Designing a minibinder against a gamma-glutamylcyclotransferase family protein

A tyrosine near the end of a short helix is the landmark of this site, with several acidic side chains close by. It belongs to the target, a gamma-glutamylcyclotransferase family protein from Synechococcales, and facing it are the strands and loops of a 92-residue minibinder. All structures and all gains or losses in binding described here come from computation, with no measurement to confirm them.

Target sequence: MATSFEQIFVYGSLKSGRSAHHLLAGAQRQSDGWLDGVRMGRFEGYPMLWSGDQAIDGEVYRVDPALMAQLDAYEGVPNDYIRLQRQLRDGRQVWVYMHPSAGL

Starting binder sequence: MKGVEVFSISKARGVYILNVSLKGYRFTFFYRPRTGLFAVVYNGESKHVGIIAFIDAKKLEAEFSADEEEYEFLRKHHKEIVKYLLEEIKKQ

This is the structural model for those sequences.
């Protein structure tokens, strides 16, 4: 069976060295990237992104559908975060977990 | 609890992450104390991808996305299973 892969951009607890990074065990890390059009804030003490005019750097990982399901469950999609398709500064299409208001 | 094995419990960003075997089938449970909700992912080979169940630990009510044999034990015993998992979390 063919496995399709997507890319995710992570900027908080899923980053290397952070508390939830173990959820990405086995996922192939790609080149880091810059994400424009956001504003970094905090939700219950942890990083969260809204739409805005700032830029942040983050890590990119290849994920299969099964891992994506685990990440969605971890992020509490759709109530706590939503997952949106964004284009990084370098042109790569990635998924990003953001505040639900970013999808309005 | 008979038929339930908890391999690990960790916590990140207010979410408990439990790796659990139910009658030999592997699952990950994501528990949010703020909402009282479990989200469950099946870790075996499956035609169904995604969150397979939401279980409200306060109301002891569950919603399943499919009626697969691998989920039968969870579906029948979800109330006892979540009560047991909450006790295991308290031991952390």
């Amino acid at each position: 069976m063919a496995t399709s892969f997507e890319q995710i951009f992570v900027y908080g607890s899923l980053k290397s060295g952070r508390s939830a990074h173990h959820l990405l065990a086995g996922a192939q890390r790609q080149s880091d990237g810059w994400l424009d059009g956001v504003r970094m804030g905090r939700f219950e003490g942890y990083p969260m992104l809204w739409s805005g005019d700032q830029a942040i750097d983050g890590e990119v990982y290849r994920v299969d559908p099964a891992l994506m399901a685990q990440l969605d469950a971890y992020e509490g999609v759709p109530n706590d975060y939503i997952r949106l398709q964004r284009q990084l500064r370098d042109g790569r299409q990635v998924w990003v977990y953001m505040h639900p208001s970013a999808g309005l | 609890m008979k038929g339930v094995e908890v391999f690990s419990i960790s916590k990140a960003r207010g979410v408990y992450i439990l790796n659990v075997s139910l009658k030999g089938y592997r699952f990950t449970f994501f528990y949010r104390p703020r909402t009282g909700l479990f989200a469950v992912v099946y870790n075996g080979e499956s035609k169904h991808v995604g969150i397979i169940a939401f279980i409200d630990a306060k109301k002891l009510e569950a919603e399943f996305s499919a009626d697969e044999e691998e989920y039968e034990f969870l579906r029948k015993h979800h109330k006892e299973i979540v009560k047991y998992l909450l006790e295991e979390i308290k031991k952390q």

The tyrosine is Y74, and its helix also presents A69, Q70 and A73. Elsewhere on the target, a second helix offers A20, H22 and L23, while E44, E75 and D80 supply negative charge. Each round makes one mutation in the binder and compares the result with the incumbent, the best design so far, which is initially the starting sequence.

Problem 1. The binder's loop residue R13 lies against target Y46, Y74 and Y81, forms a salt bridge with E75 and hydrogen-bonds to Y81. What does R13→L do?

Solution. The variant is predicted to bind about as well, and the incumbent stays. Leucine gives up those contacts and touches target S13. Binder R32 gains packing with target D80 but loses its hydrogen bond to the A73 backbone. The contacts do not explain why so much can be lost so cheaply.

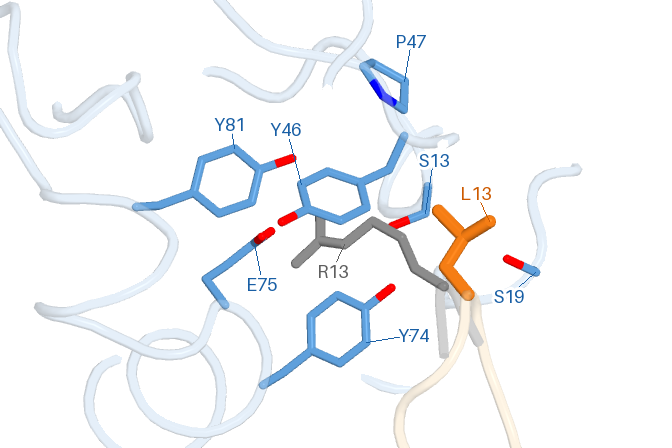
R13→L near target S13, Y46, Y74, E75 and Y81, with the old side chain gray, the new one orange and target residues blue. Only one of the repeated predictions is pictured each time, with dashes for its possible hydrogen bonds; the text goes by what most predictions agree on, which may be fewer bonds.

Problem 2. F30, on the binder's third strand, rests against target Q70, A73 and Y74. How does F30→E fare?

Solution. It is predicted to bind far worse, and no reliable pose emerges. The likely cause is that a charge, which is costly to remove from water, replaces a ring covering a largely nonpolar helix face.

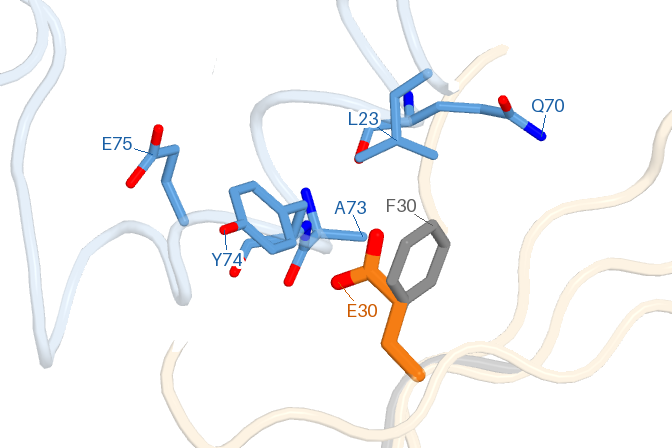
F30→E overlaid on the incumbent's pose, with target Q70, A73 and Y74.

Problem 3. Binder R13 still reaches target Y46, Y74, Y81 and E75. What follows from R13→I?

Solution. Predicted binding is far worse, and the binder cannot be placed with confidence. Since leucine is tolerated, losing the charge is an unlikely explanation. Isoleucine branches right beside the backbone, which may not suit this loop's shape.

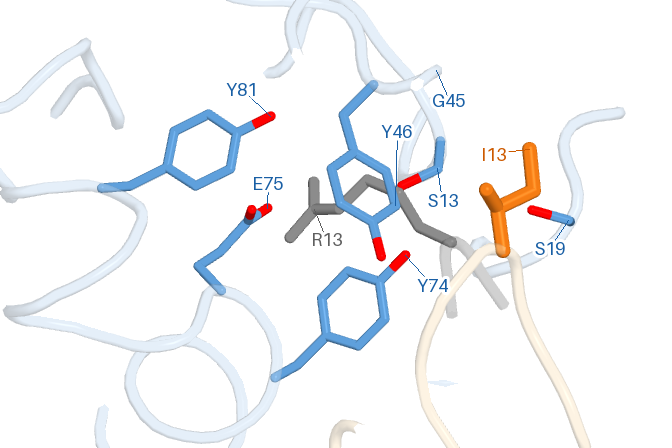
R13→I near target Y46, Y74, E75 and Y81.

Problem 4. R34, in a binder loop, makes salt bridges with target E44 and D80. What happens with R34→E?

Solution. This design is predicted to bind worse. The glutamate keeps no lasting contact with the target, although binder F30 now also touches target L23. Reversing the charge probably turns attraction to the acidic pair into repulsion.

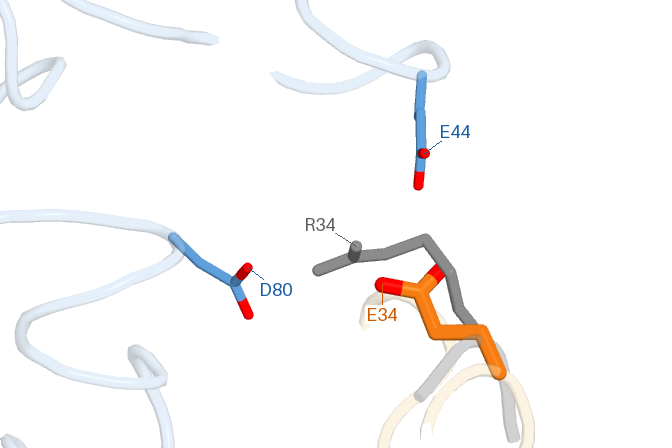
R34→E with target E44 and D80.

Problem 5. A12, on the binder's first strand, sits against target S19, A20 and Y74. What is the effect of A12→V?

Solution. The mutant is predicted to bind better and becomes the incumbent. Valine keeps A20 and Y74 and trades S19 for H22. Its extra methyl groups plausibly fill the space between the helices more fully, and valine is well suited to strands.

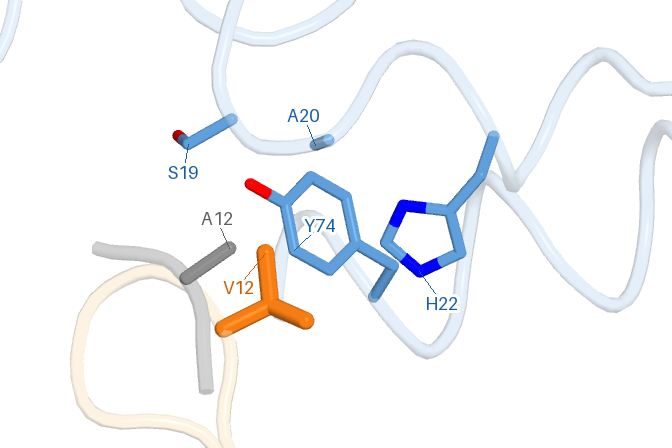
A12→V among target S19, A20, H22 and Y74.

Problem 6. In this incumbent, binder R34 lies along target E44 and forms a salt bridge with it. How does R34→Y compare?

Solution. It is predicted to bind far worse. Tyrosine finds no stable partner on the target, and a rigid, neutral ring is presumably a poor substitute for a flexible cation. Why it costs more than reversing the charge is unclear from the contacts.

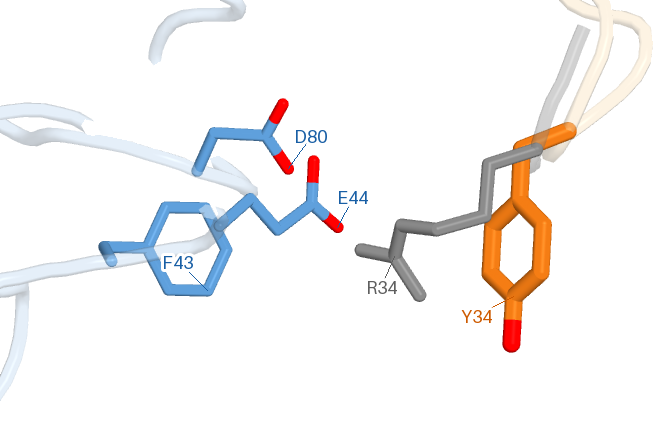
R34→Y near target F43, E44 and D80.

Problem 7. Binder F30 continues to cover target Q70, A73 and Y74. What comes of F30→D?

Solution. The prediction is far worse binding, with no dependable arrangement of the complex. Like glutamate, aspartate removes the ring and probably leaves a charge against a surface that cannot compensate for it.

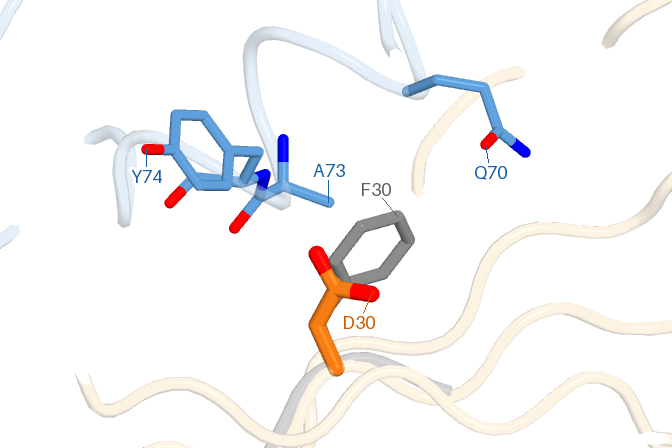
F30→D overlaid on the incumbent's pose, with target Q70, A73 and Y74.

Problem 8. G14, a binder loop residue, has no consistent contact with the target. What does G14→N change?

Solution. This variant is predicted to bind better, so N14 joins V12 in the incumbent. The asparagine hydrogen-bonds to target E44, while binder R13 loses its hydrogen bond to target Y81. Asparagine tolerates many of the backbone shapes that glycine adopts, so it may preserve the loop while adding a donor for the acid.

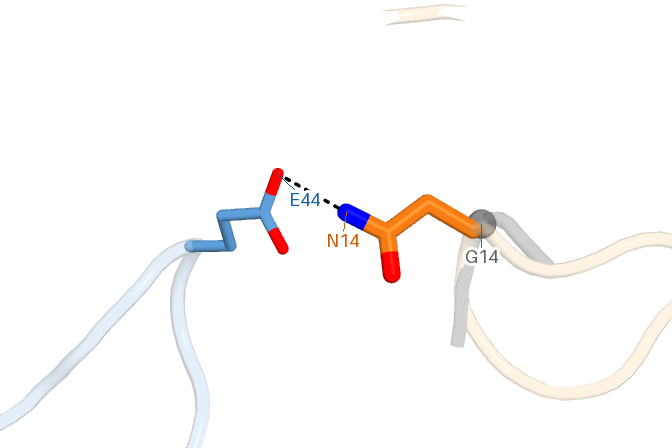
G14→N with target E44.

Problem 9. S10, on the binder's first strand, makes no regular contact with the target. What is expected of S10→E?

Solution. The design is predicted to bind better and takes over as incumbent, carrying E10, V12 and N14. Glutamate both lies against target H22 and hydrogen-bonds to it. The longer side chain apparently spans a gap that serine cannot.

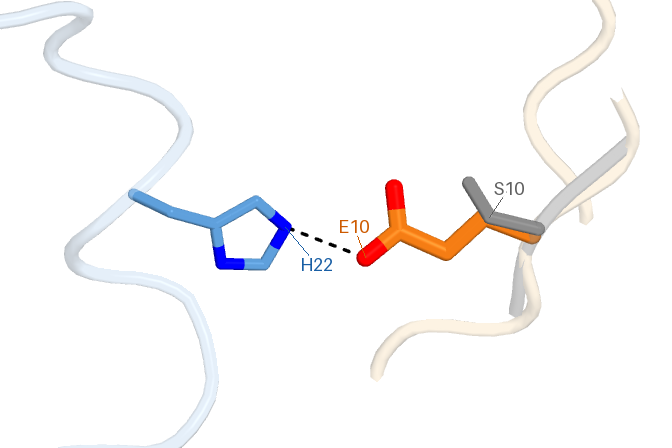
S10→E with target H22.

Problem 10. I17, on the binder's second strand, touches target L23. Where does I17→T lead?

Solution. It leads to a design predicted to bind far worse. Threonine no longer holds any contact with the target. It is branched like isoleucine but shorter and more polar, which suggests that L23 needs a partner with hydrophobic reach.

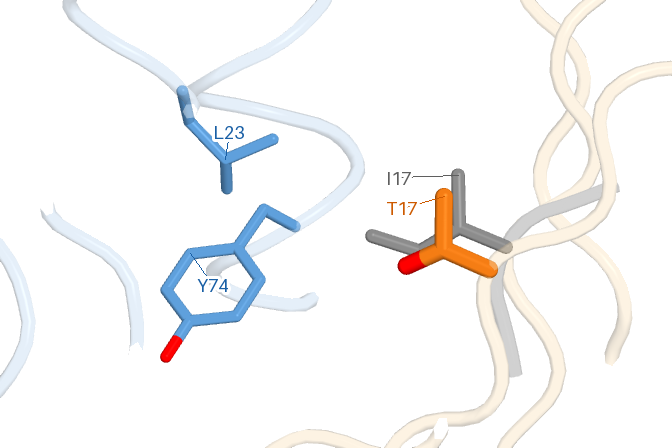
I17→T near target L23 and Y74.

Problem 11. Binder F30 spans target Q70, A73 and Y74. What results from F30→I?

Solution. The mutant is predicted to bind far worse. Isoleucine keeps A73 and Y74 but misses Q70, and binder R32 loses its hydrogen bond to the target's A73 backbone. Being hydrophobic seems insufficient here without the breadth of the ring.

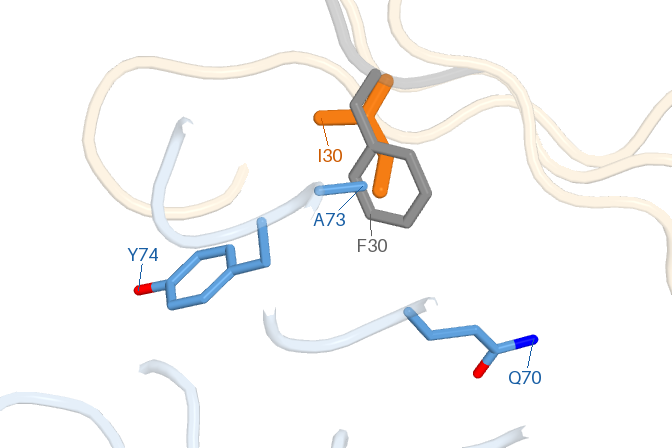
F30→I with target Q70, A73 and Y74.

Problem 12. R32, on the binder's third strand, hydrogen-bonds to the backbone of target A73 and Y74 and forms a salt bridge with D80. How does R32→L perform?

Solution. Predicted binding is worse. Leucine only grazes target A73, G76 and D80. Backbone carbonyls near the end of a helix often lack partners, and arginine can serve them while pairing with an acid. Losing both roles probably accounts for the drop.

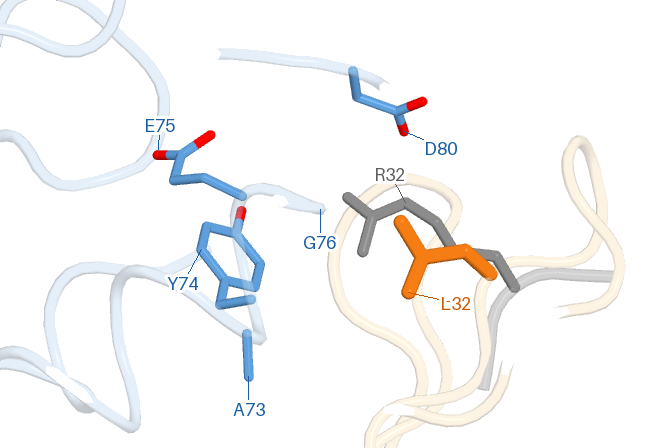
R32→L near target A73, Y74, G76 and D80.

Problem 13. Binder R34 now lies along target E44 and makes salt bridges with both E44 and D80. What about R34→N?

Solution. The variant is predicted to bind worse. Asparagine hydrogen-bonds to E44 but leaves D80, and binder R32 loses its bond to the target's A73 backbone. A short, neutral donor apparently cannot replace a long, charged one.

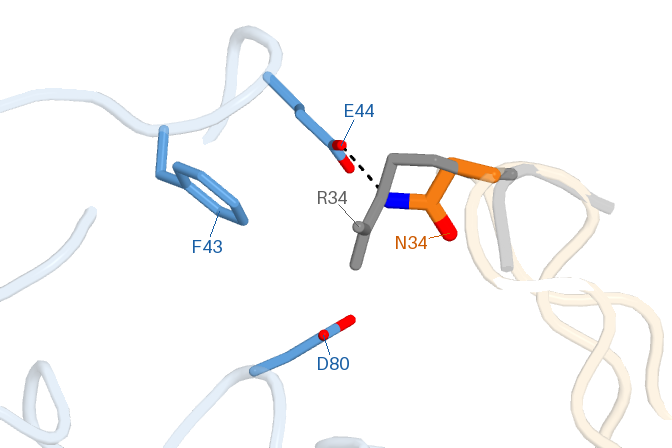
R34→N near target F43, E44 and D80.

Problem 14. With binder F30 still against target Q70, A73 and Y74, what does F30→L bring?

Solution. Binding is predicted to be far worse. Leucine, like isoleucine, touches A73 and Y74 but not Q70. Since the two branch differently and share an outcome, the missing flat ring is the likelier explanation than branching.

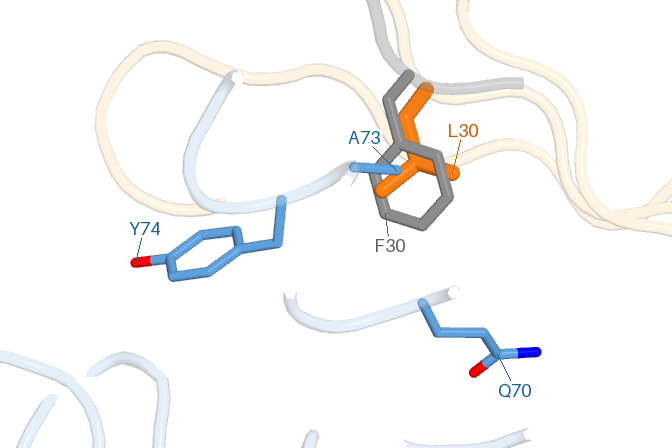
F30→L with target Q70, A73 and Y74.

Problem 15. Binder E10 rests against target H22 and hydrogen-bonds to it. What is the result of E10→Q?

Solution. This mutant is predicted to bind worse. Glutamine keeps the hydrogen bond but not the packing, and a new hydrogen bond from binder R13 to target Y74 does not make up the difference. The charge may matter, since a carboxylate is a stronger acceptor than an amide.

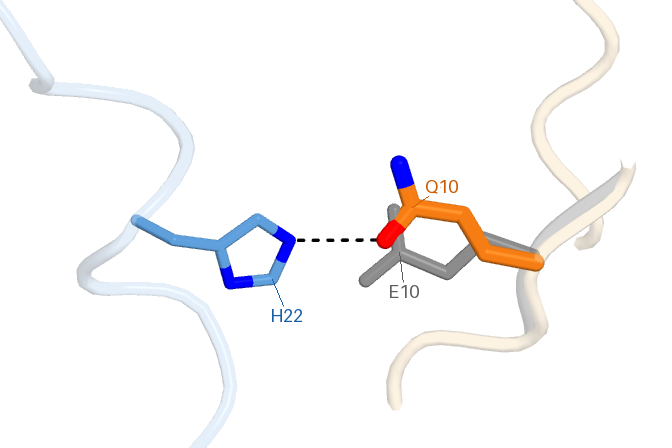
E10→Q with target H22.

Problem 16. Starting again from binder E10, with its packing and hydrogen bond to target H22, how does E10→L do?

Solution. It is predicted to bind worse. Leucine stays against H22 but cannot hydrogen-bond to it. Taken with the glutamine round, this suggests that glutamate's advantage lies in providing both kinds of contact, perhaps helped by its charge.

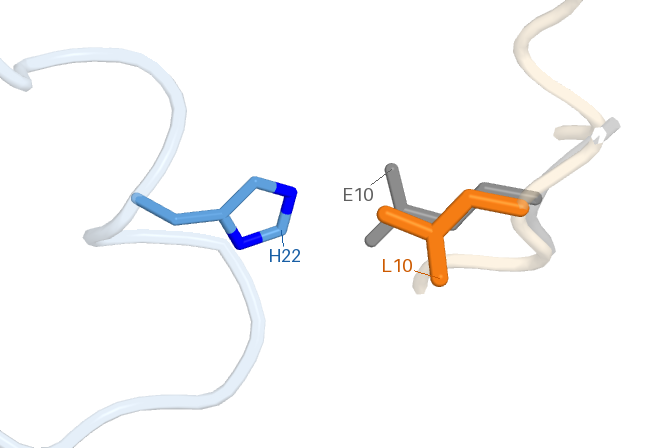
E10→L with target H22.

Problem 17. Binder R34 bridges target E44 and D80. What does R34→T do to the design?

Solution. The design is predicted to bind worse. Threonine merely brushes E44, and binder R32 again loses its bond to the target's A73 backbone. Every replacement tried here removes the positive charge, which is probably what the acidic pair favors.

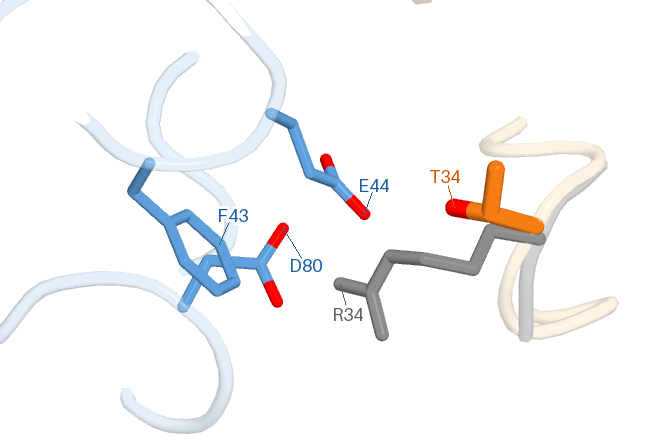
R34→T near target F43, E44 and D80.

Problem 18. Binder R32 links the backbone of target A73 and Y74 with the side chain of D80. What follows from R32→A?

Solution. The variant is predicted to bind far worse. Alanine has no persistent contact with the target. It loses the same polar bonds as leucine, and the larger penalty may reflect the empty space it also leaves.

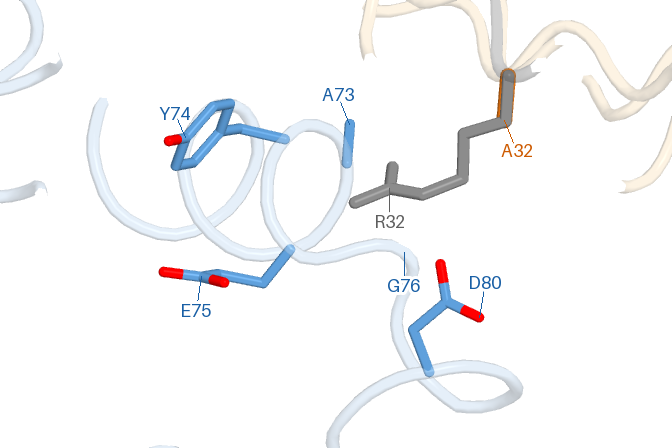
R32→A near target A73, Y74, G76 and D80.

The best design is the incumbent from round 9, carrying S10→E/A12→V/G14→N. It is predicted to bind far better than the starting design, and its interface is modelled with confidence.

Final binder sequence: MKGVEVFSIEKVRNVYILNVSLKGYRFTFFYRPRTGLFAVVYNGESKHVGIIAFIDAKKLEAEFSADEEEYEFLRKHHKEIVKYLLEEIKKQ

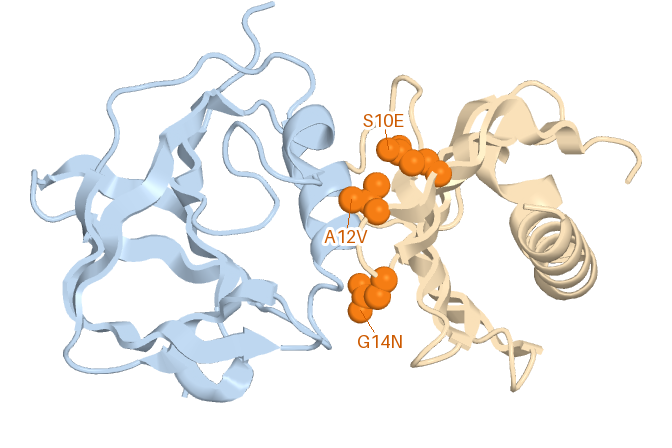
The whole final complex, with the target pale blue, the binder pale orange and the side chains that differ from the start as orange spheres.

The predictions favor a hydrophobic center on the binder: phenylalanine at 30 across target Q70, A73 and Y74, isoleucine at 17 against L23, and valine at 12 against A20 and Y74. Around it they favor polar side chains matched to their partners. Binder position 32 prefers arginine for the helix-end carbonyls and D80, and 34 prefers arginine for E44 and D80. Asparagine at 14 serves target E44, and glutamate at 10 serves H22. Binder V15, T28, A39, V41, N43, V49 and I51 also touch the target but were never varied, so their preferences are unknown.

The changes to avoid, by the same predictions, are acids or aliphatic side chains in place of the ring at 30, a smaller polar residue at 17, and loss of the arginine at 32 or 34. Neutral substitutes at 10 cost less than changes at 30 but are still disfavored. Position 13 accepts arginine or leucine, at least in the starting design, but not isoleucine, so its shape may matter more than its charge.